A glutamate on a loop of sperm-associated antigen 7 homolog, from Eumalacostraca, lay at the centre of this site, touched by all three CDRs of the starting nanobody. All structures and binding outcomes here were predicted computationally, not measured.

Target: MDLLDSIMSKMAKPPSIDDKQKKLMREQQKVLDEARSKEREELSKFRRQMEQRVHSFILDDRLEKLRLEPMEQVARSVVRDVADVAGLTTYTFGVEGEDRYVMLFKKDYPLDERELHAYRNGLEWDPAQAQRLTAQLAEAQR

Starting nanobody: QVQLQESGGGLVQAGGSLRLSCAASGSVTSDNTMGWYRQAPGKQREFVAISLLPFKSYAGSVKGRFTISRDNAKNTVYLQMNSLEPEDTAVYYCNVWVGPYTYWGQGTQVTVSA

The predicted pose of the binder on its target:
Amino acid sequence: MDLLDSIMSKMAKPPSIDDKQKKLMREQQKVLDEARSKEREELSKFRRQMEQRVHSFILDDRLEKLRLEPMEQVARSVVRDVADVAGLTTYTFGVEGEDRYVMLFKKDYPLDERELHAYRNGLEWDPAQAQRLTAQLAEAQR
Amino acid sequence: QVQLQESGGGLVQAGGSLRLSCAASGSVTSDNTMGWYRQAPGKQREFVAISLLPFKSYAGSVKGRFTISRDNAKNTVYLQMNSLEPEDTAVYYCNVWVGPYTYWGQGTQVTVSA
């Protein structure tokens, strides 16, 4: 290949349809990368807020369990990871697309299958009401 | 100390719209989850909508009709209710989560007539 042929093959060519498609694809990828970066930043902030809420829960010795607000799947995944790192037990209740939520339990909380069954059916669990009824019966028999 | 004050309830015809407001005071910041629940006569309180930055969540029965929004400068959450149906009749409660605790407003009545 002589020098003239080499120089001519390297001369700039006008943009082609393929070149415009490549530029468009790179612009689309840049928009996607920026969107992913913003999403990661927002999730990181949410994680820090959840860490603070979980920390406050752990420090309060009067609390044994914590029902969190309904959340979408991405948010629930962050919550479960925060709780796992903190040594808490997690369960998910409610209905996807409606009110699905995570409940946290301290490690030493004695989970009862009757309690779990209640939450899975959208019911409350009130051991304190059972204790009050027992105390009322004991008072009346005195 | 947390205080919540709901407003914007009232009587509206089916198909109509209302906008509820809930102003928070005390130790509530833009980082605290705020939401709306409702209770119809003889029923349990049920979830309606939650603003949990950066997320929003809705009960299935209100999706596409209700929109939650938040004004952080006023520390206020809103519920825009469109295409109202008689089944939406209830007392609507605002709530906020502060750490491991939940606080509730006094509620505002929404009545949707046929």

Numbering is sequential along each chain, not an antibody scheme. That glutamate, the target's Glu69, sat between a greasy patch around Phe46 and another around Phe57. Each variant was made from the best design so far, the incumbent, and compared with it.

## Tyr101Thr

The binder's Tyr101, in CDR3, hydrogen-bonded to the target's Asp60 and Arg62 and leaned on Leu63. With threonine, predicted binding was greatly reduced, and no reliable pose emerged. Threonine keeps a hydroxyl but probably lacks the ring's reach and surface.

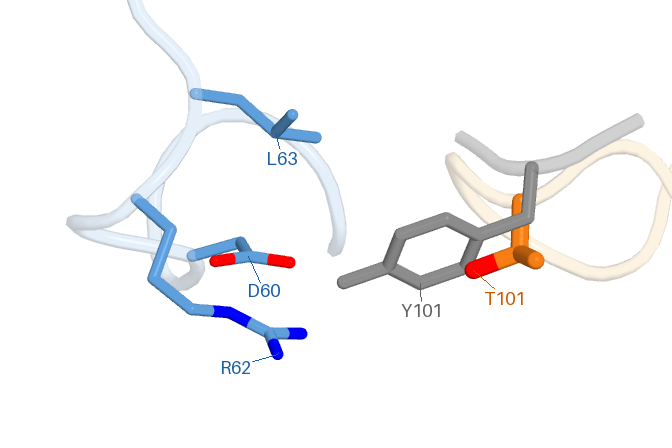
Tyr101Thr beside the target's Asp60, Arg62 and Leu63, with the old side chain gray, the new one orange and target residues blue. Only one of the repeated predictions is pictured each time, with dashes for its possible hydrogen bonds; the text goes by what most predictions agree on, which may be fewer bonds.

## Tyr101Asp

Aspartate replaced the same tyrosine, the partner of the target's Asp60, Arg62 and Leu63. Predicted binding was again sharply reduced. Asp101 found no lasting contact, and the neighbouring Pro100 lost the target's Phe57 and Leu66. Both short replacements thus seemed unable to support this end of CDR3.

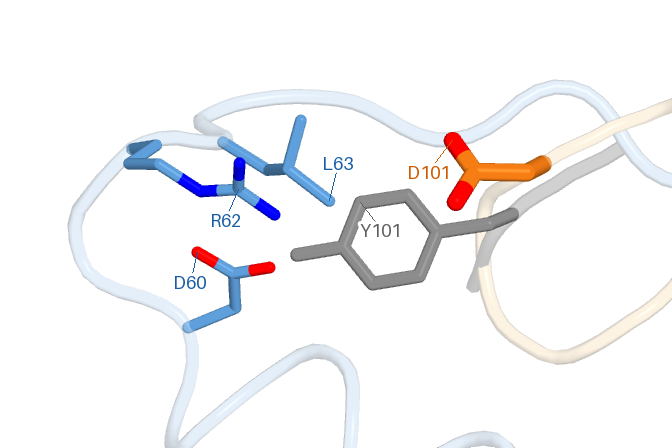
Tyr101Asp with the target's Asp60, Arg62 and Leu63.

## Thr33Lys

In CDR1, the binder's Thr33 rested against the target's Glu69 and hydrogen-bonded to it. Lysine greatly reduced predicted binding, leaving no trustworthy pose. Its charge complements glutamate, but it was probably too long for a place where a short side chain already reached.

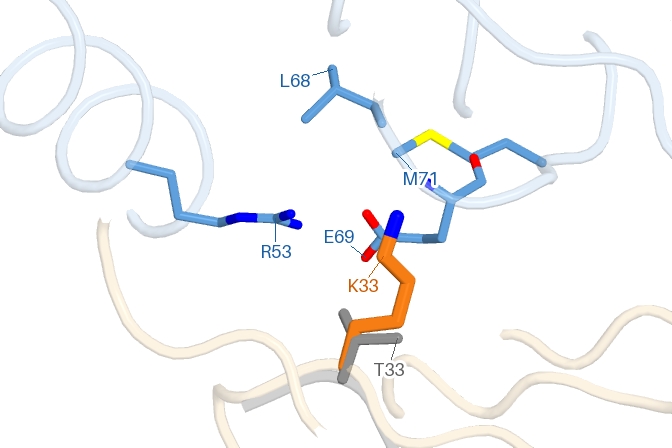
Thr33Lys, laid onto the earlier design's pose, with the target's Arg53, Leu68, Glu69 and Met71.

## Leu52Phe + Gly99Leu

The binder's Leu52, in CDR2, nestled against the target's Phe46, Glu69 and Met71, while Gly99 in CDR3 made a backbone hydrogen bond to the target's Arg53. Together the mutations reduced predicted binding severely, and the complex could not be placed with confidence. Either added bulk could have caused crowding.

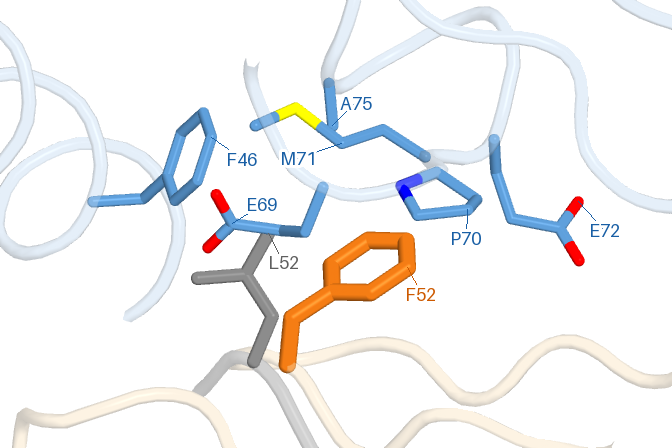
Leu52Phe with the target's Phe46, Glu69, Pro70, Met71, Glu72 and Ala75.

## Thr33Ser

This mutation removed a methyl group from the binder's Thr33, the hydrogen-bond partner of the target's Glu69. Predicted binding improved, and the variant became the incumbent. Ser33 kept both the bond and the packing, while the binder's Ile50 lost touch with the target's Pro70. The contacts did not explain the gain, though a tight space would fit both this result and lysine's.

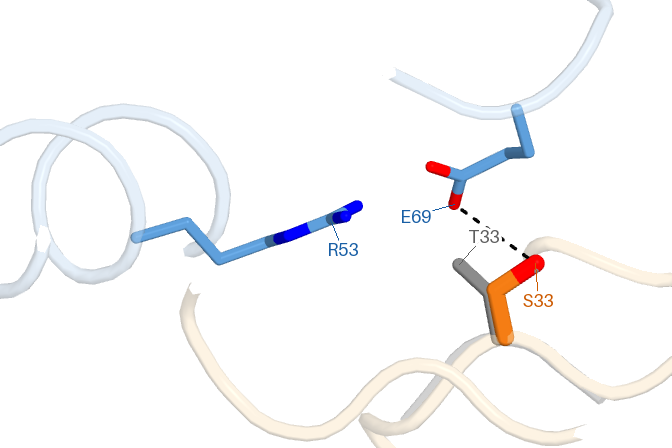
Thr33Ser with the target's Arg53 and Glu69.

## Gly99Pro

Proline replaced the binder's Gly99, whose backbone bonded to the target's Arg53. The result was a large reduction in predicted binding, without a dependable pose. Proline adds bulk, restricts the backbone and removes its amide hydrogen, any of which might have disturbed the loop.

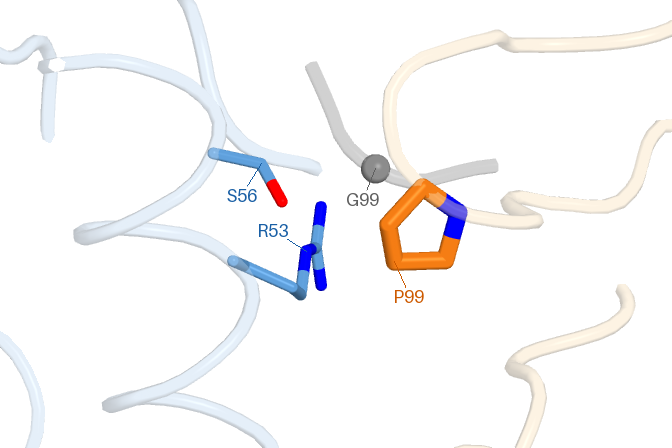
Gly99Pro with the target's Arg53 and Ser56.

## Leu52Ile + Tyr101Thr

The binder's Leu52 lay against the target's Phe46, Glu69 and Met71, and Tyr101 had been engaging Asp60, Arg62 and Leu63. Predicted binding was reduced. Ile52 kept leucine's partners, but Thr101 held nothing steadily, Gly99 lost its bond to the target's Arg53, and Pro100 left Ser56 and Phe57. A new bond from the binder's Ser57 to the target's Glu72 backbone did not compensate. The loosened CDR3 suggested that threonine was the main cost.

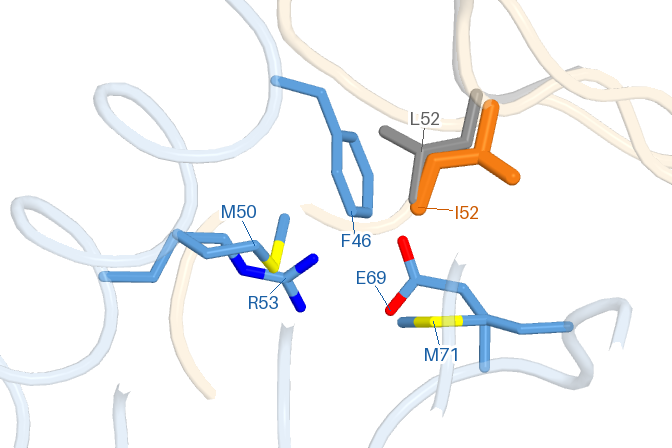
Leu52Ile with the target's Phe46, Met50, Arg53, Glu69 and Met71.

## Val28Ile + Trp97Arg

The binder's Val28, in CDR1, had no stable contact, whereas Trp97 in CDR3 covered the target's Glu69. This pair greatly reduced predicted binding. Ile28 made no lasting contact either, and Arg97 sat near the target's Arg67. The binder's Ser33, Phe47 and Phe55 also lost some packing. Charge repulsion and the missing ring were plausible causes, although neither mutation was tested alone.

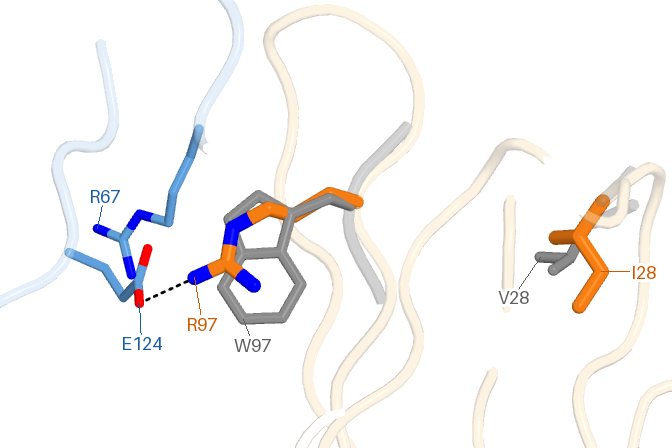
Trp97Arg and Val28Ile, with the old binder laid onto the new pose and the target's Arg67 and Glu124 drawn.

## Ile50Pro + Pro100Gly

In CDR2, the binder's Ile50 touched the target's Glu69, and in CDR3 Pro100 sat among the target's Ser56, Phe57, Leu63 and Leu66. Predicted binding was reduced. The pose shifted, with Pro50 still on Glu69 but Gly100 making only a backbone bond to the target's Lys65. CDR2 gained some packing, while the binder's Asp31 lost the target's Gln49. Vacating the greasy patch probably hurt, though Pro50 may have contributed.

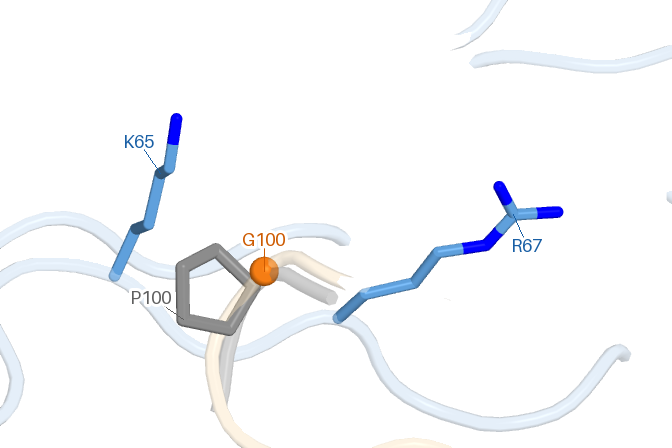
Pro100Gly, with the old binder laid onto the new pose and the target's Lys65 and Arg67 drawn.

## Phe55Ile

The binder's Phe55, in CDR2, spanned the target's helical residues Leu43, Phe46, Val74 and Ala75. Isoleucine brought a steep reduction in predicted binding. It reached only Phe46, suggesting that this patch needed a ring's breadth as well as hydrophobicity.

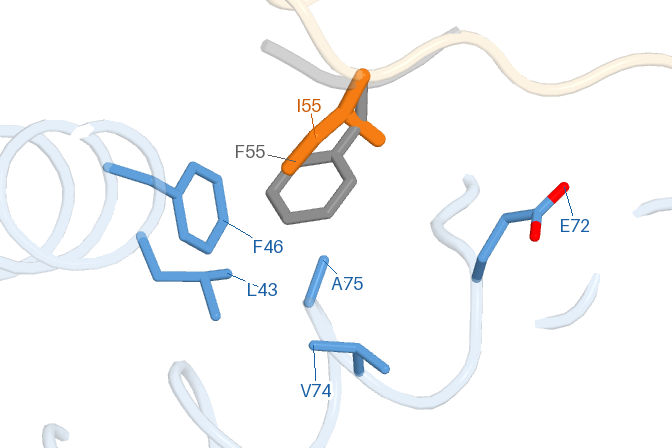
Phe55Ile with the target's Leu43, Phe46, Glu72, Val74 and Ala75.

## Gly99Lys

Lysine took the place of the binder's Gly99, the backbone partner of the target's Arg53. Predicted binding was greatly reduced, with no credible pose. Repulsion from arginine was possible, but uncharged proline had fared similarly, as had the variant containing leucine. More likely, the loop needed glycine's small size or backbone freedom.

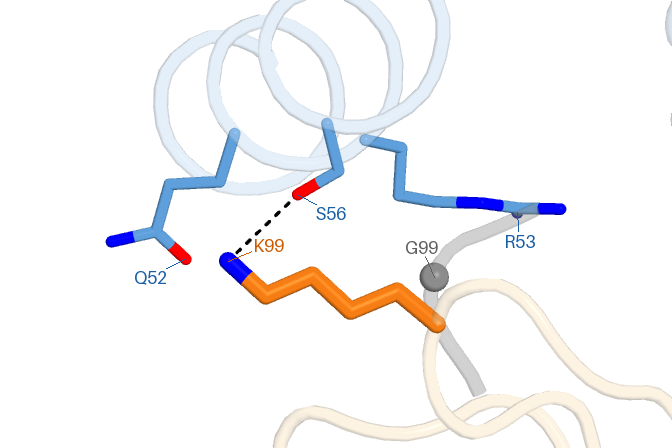
Gly99Lys with the target's Gln52, Arg53 and Ser56.

## Asn32Asp + Pro100Val

The binder's Asn32, in CDR1, had no steady partner, while Pro100 contacted the target's Ser56, Phe57, Leu63 and Leu66. Predicted binding improved, and both mutations joined Ser33 in the incumbent. Asp32 remained without a partner, and Val100 kept all of proline's. The binder's Ser57 gained a bond to the target's Glu72 backbone, while Tyr101 lost Asp60 and Leu63. Valine may have suited the greasy patch better, but an indirect effect of aspartate could not be excluded.

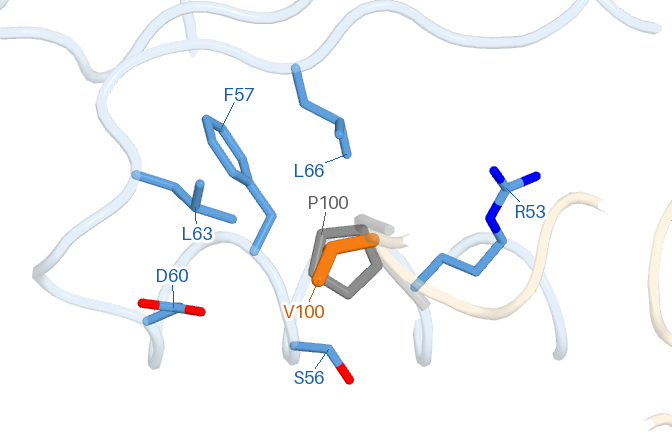
Pro100Val with the target's Arg53, Ser56, Phe57, Asp60, Leu63 and Leu66.

## Ser57Thr

The binder's Ser57, in CDR2, now hydrogen-bonded to the backbone of the target's Glu72. Threonine left predicted binding essentially unchanged and was not carried forward. It kept the bond and added packing against the target's Met71 and Glu72, perhaps offset by the binder's Phe47 losing Glu98 and Phe55 losing Glu72.

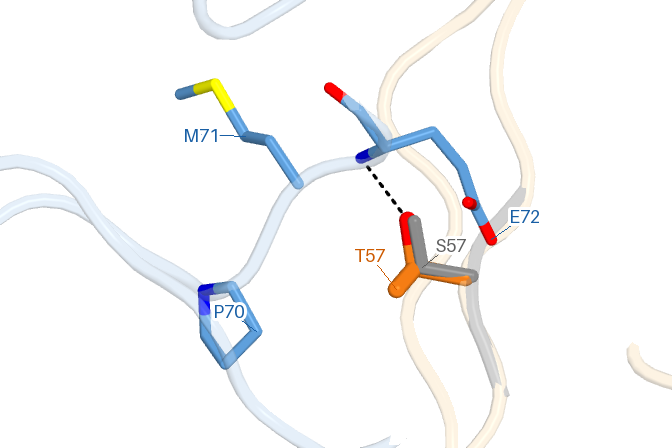
Ser57Thr with the target's Pro70, Met71 and Glu72.

## Pro54Ile + Ser57Thr

The binder's Pro54, in CDR2, touched the target's Glu42 and Phe46, and Ser57 bonded to the Glu72 backbone. Predicted binding was about the same, so the incumbent stayed. Ile54 exchanged Phe46 for Leu43, while Thr57 kept the bond and touched Met71. The binder's Leu53 gained the target's Lys45 and Phe46, but Leu52 lost Met71. Contacts seemed to be redistributed without net benefit.

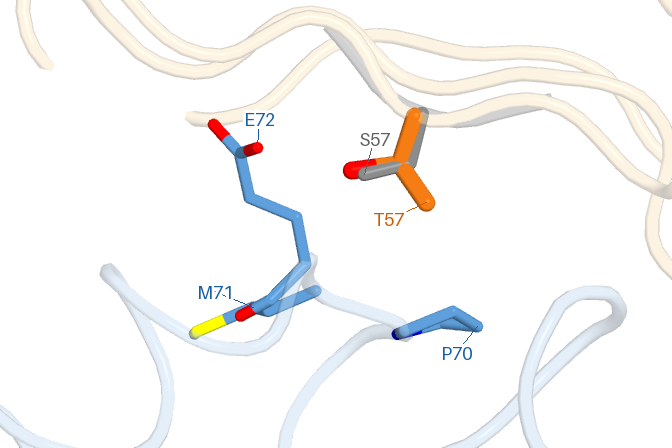
Ser57Thr with the target's Pro70, Met71 and Glu72.

## Leu52Ile

This time only the binder's Leu52 changed, where it met the target's Phe46, Glu69 and Met71. Predicted binding was effectively unchanged, and leucine was retained. Isoleucine kept the same partners, although the binder's Pro54 lost Phe46. This tolerance supported blaming Tyr101Thr for the earlier pair's decline.

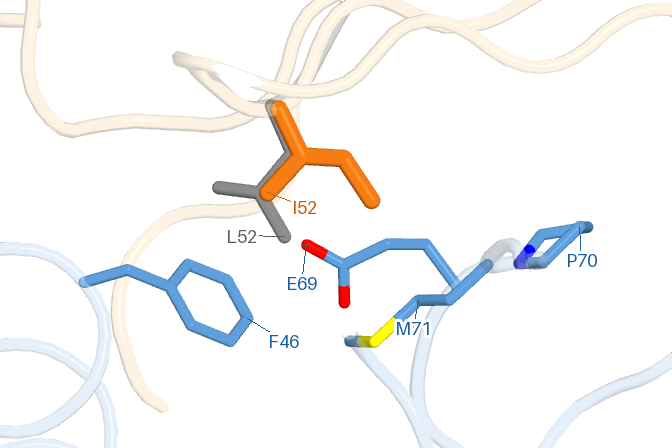
Leu52Ile with the target's Phe46, Glu69, Pro70 and Met71.

## What the target wants

The best design carried Thr33Ser + Asn32Asp + Pro100Val, with a confidently modelled interface and better predicted binding than the start.

Final nanobody: QVQLQESGGGLVQAGGSLRLSCAASGSVTSDDSMGWYRQAPGKQREFVAISLLPFKSYAGSVKGRFTISRDNAKNTVYLQMNSLEPEDTAVYYCNVWVGVYTYWGQGTQVTVSA

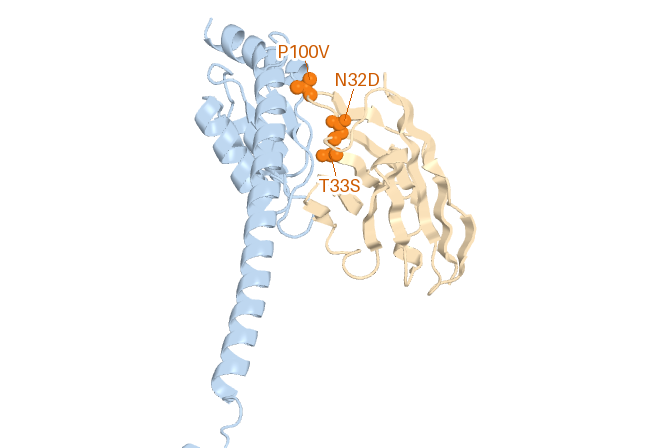
The whole final complex, target pale blue and binder pale orange, with side chains that differ from the start as orange spheres.

The predictions favored a small hydroxyl at binder position 33 for the target's Glu69, with Ile50, Trp97 and either leucine or isoleucine at 52 packed around that glutamate. The target's Phe46 patch preferred the broad ring of Phe55, and its Phe57 patch a compact hydrophobic residue at 100, with valine in the best design. Glycine was favored at 99, its backbone bonded to the target's Arg53. Tyrosine beat shorter residues at 101, although its contacts had faded from the final model.

The binder's Asp31, salt-bridged to the target's Lys45, and framework Phe47, against Pro70, Glu98 and Asp99, also carried the interface but were never mutated. Positions 54 and 57 appeared more forgiving. The predictions argued against lysine at 33, a side chain at 99, shrinking the rings at 55 or 101 and, less certainly, arginine at 97 or glycine at 100.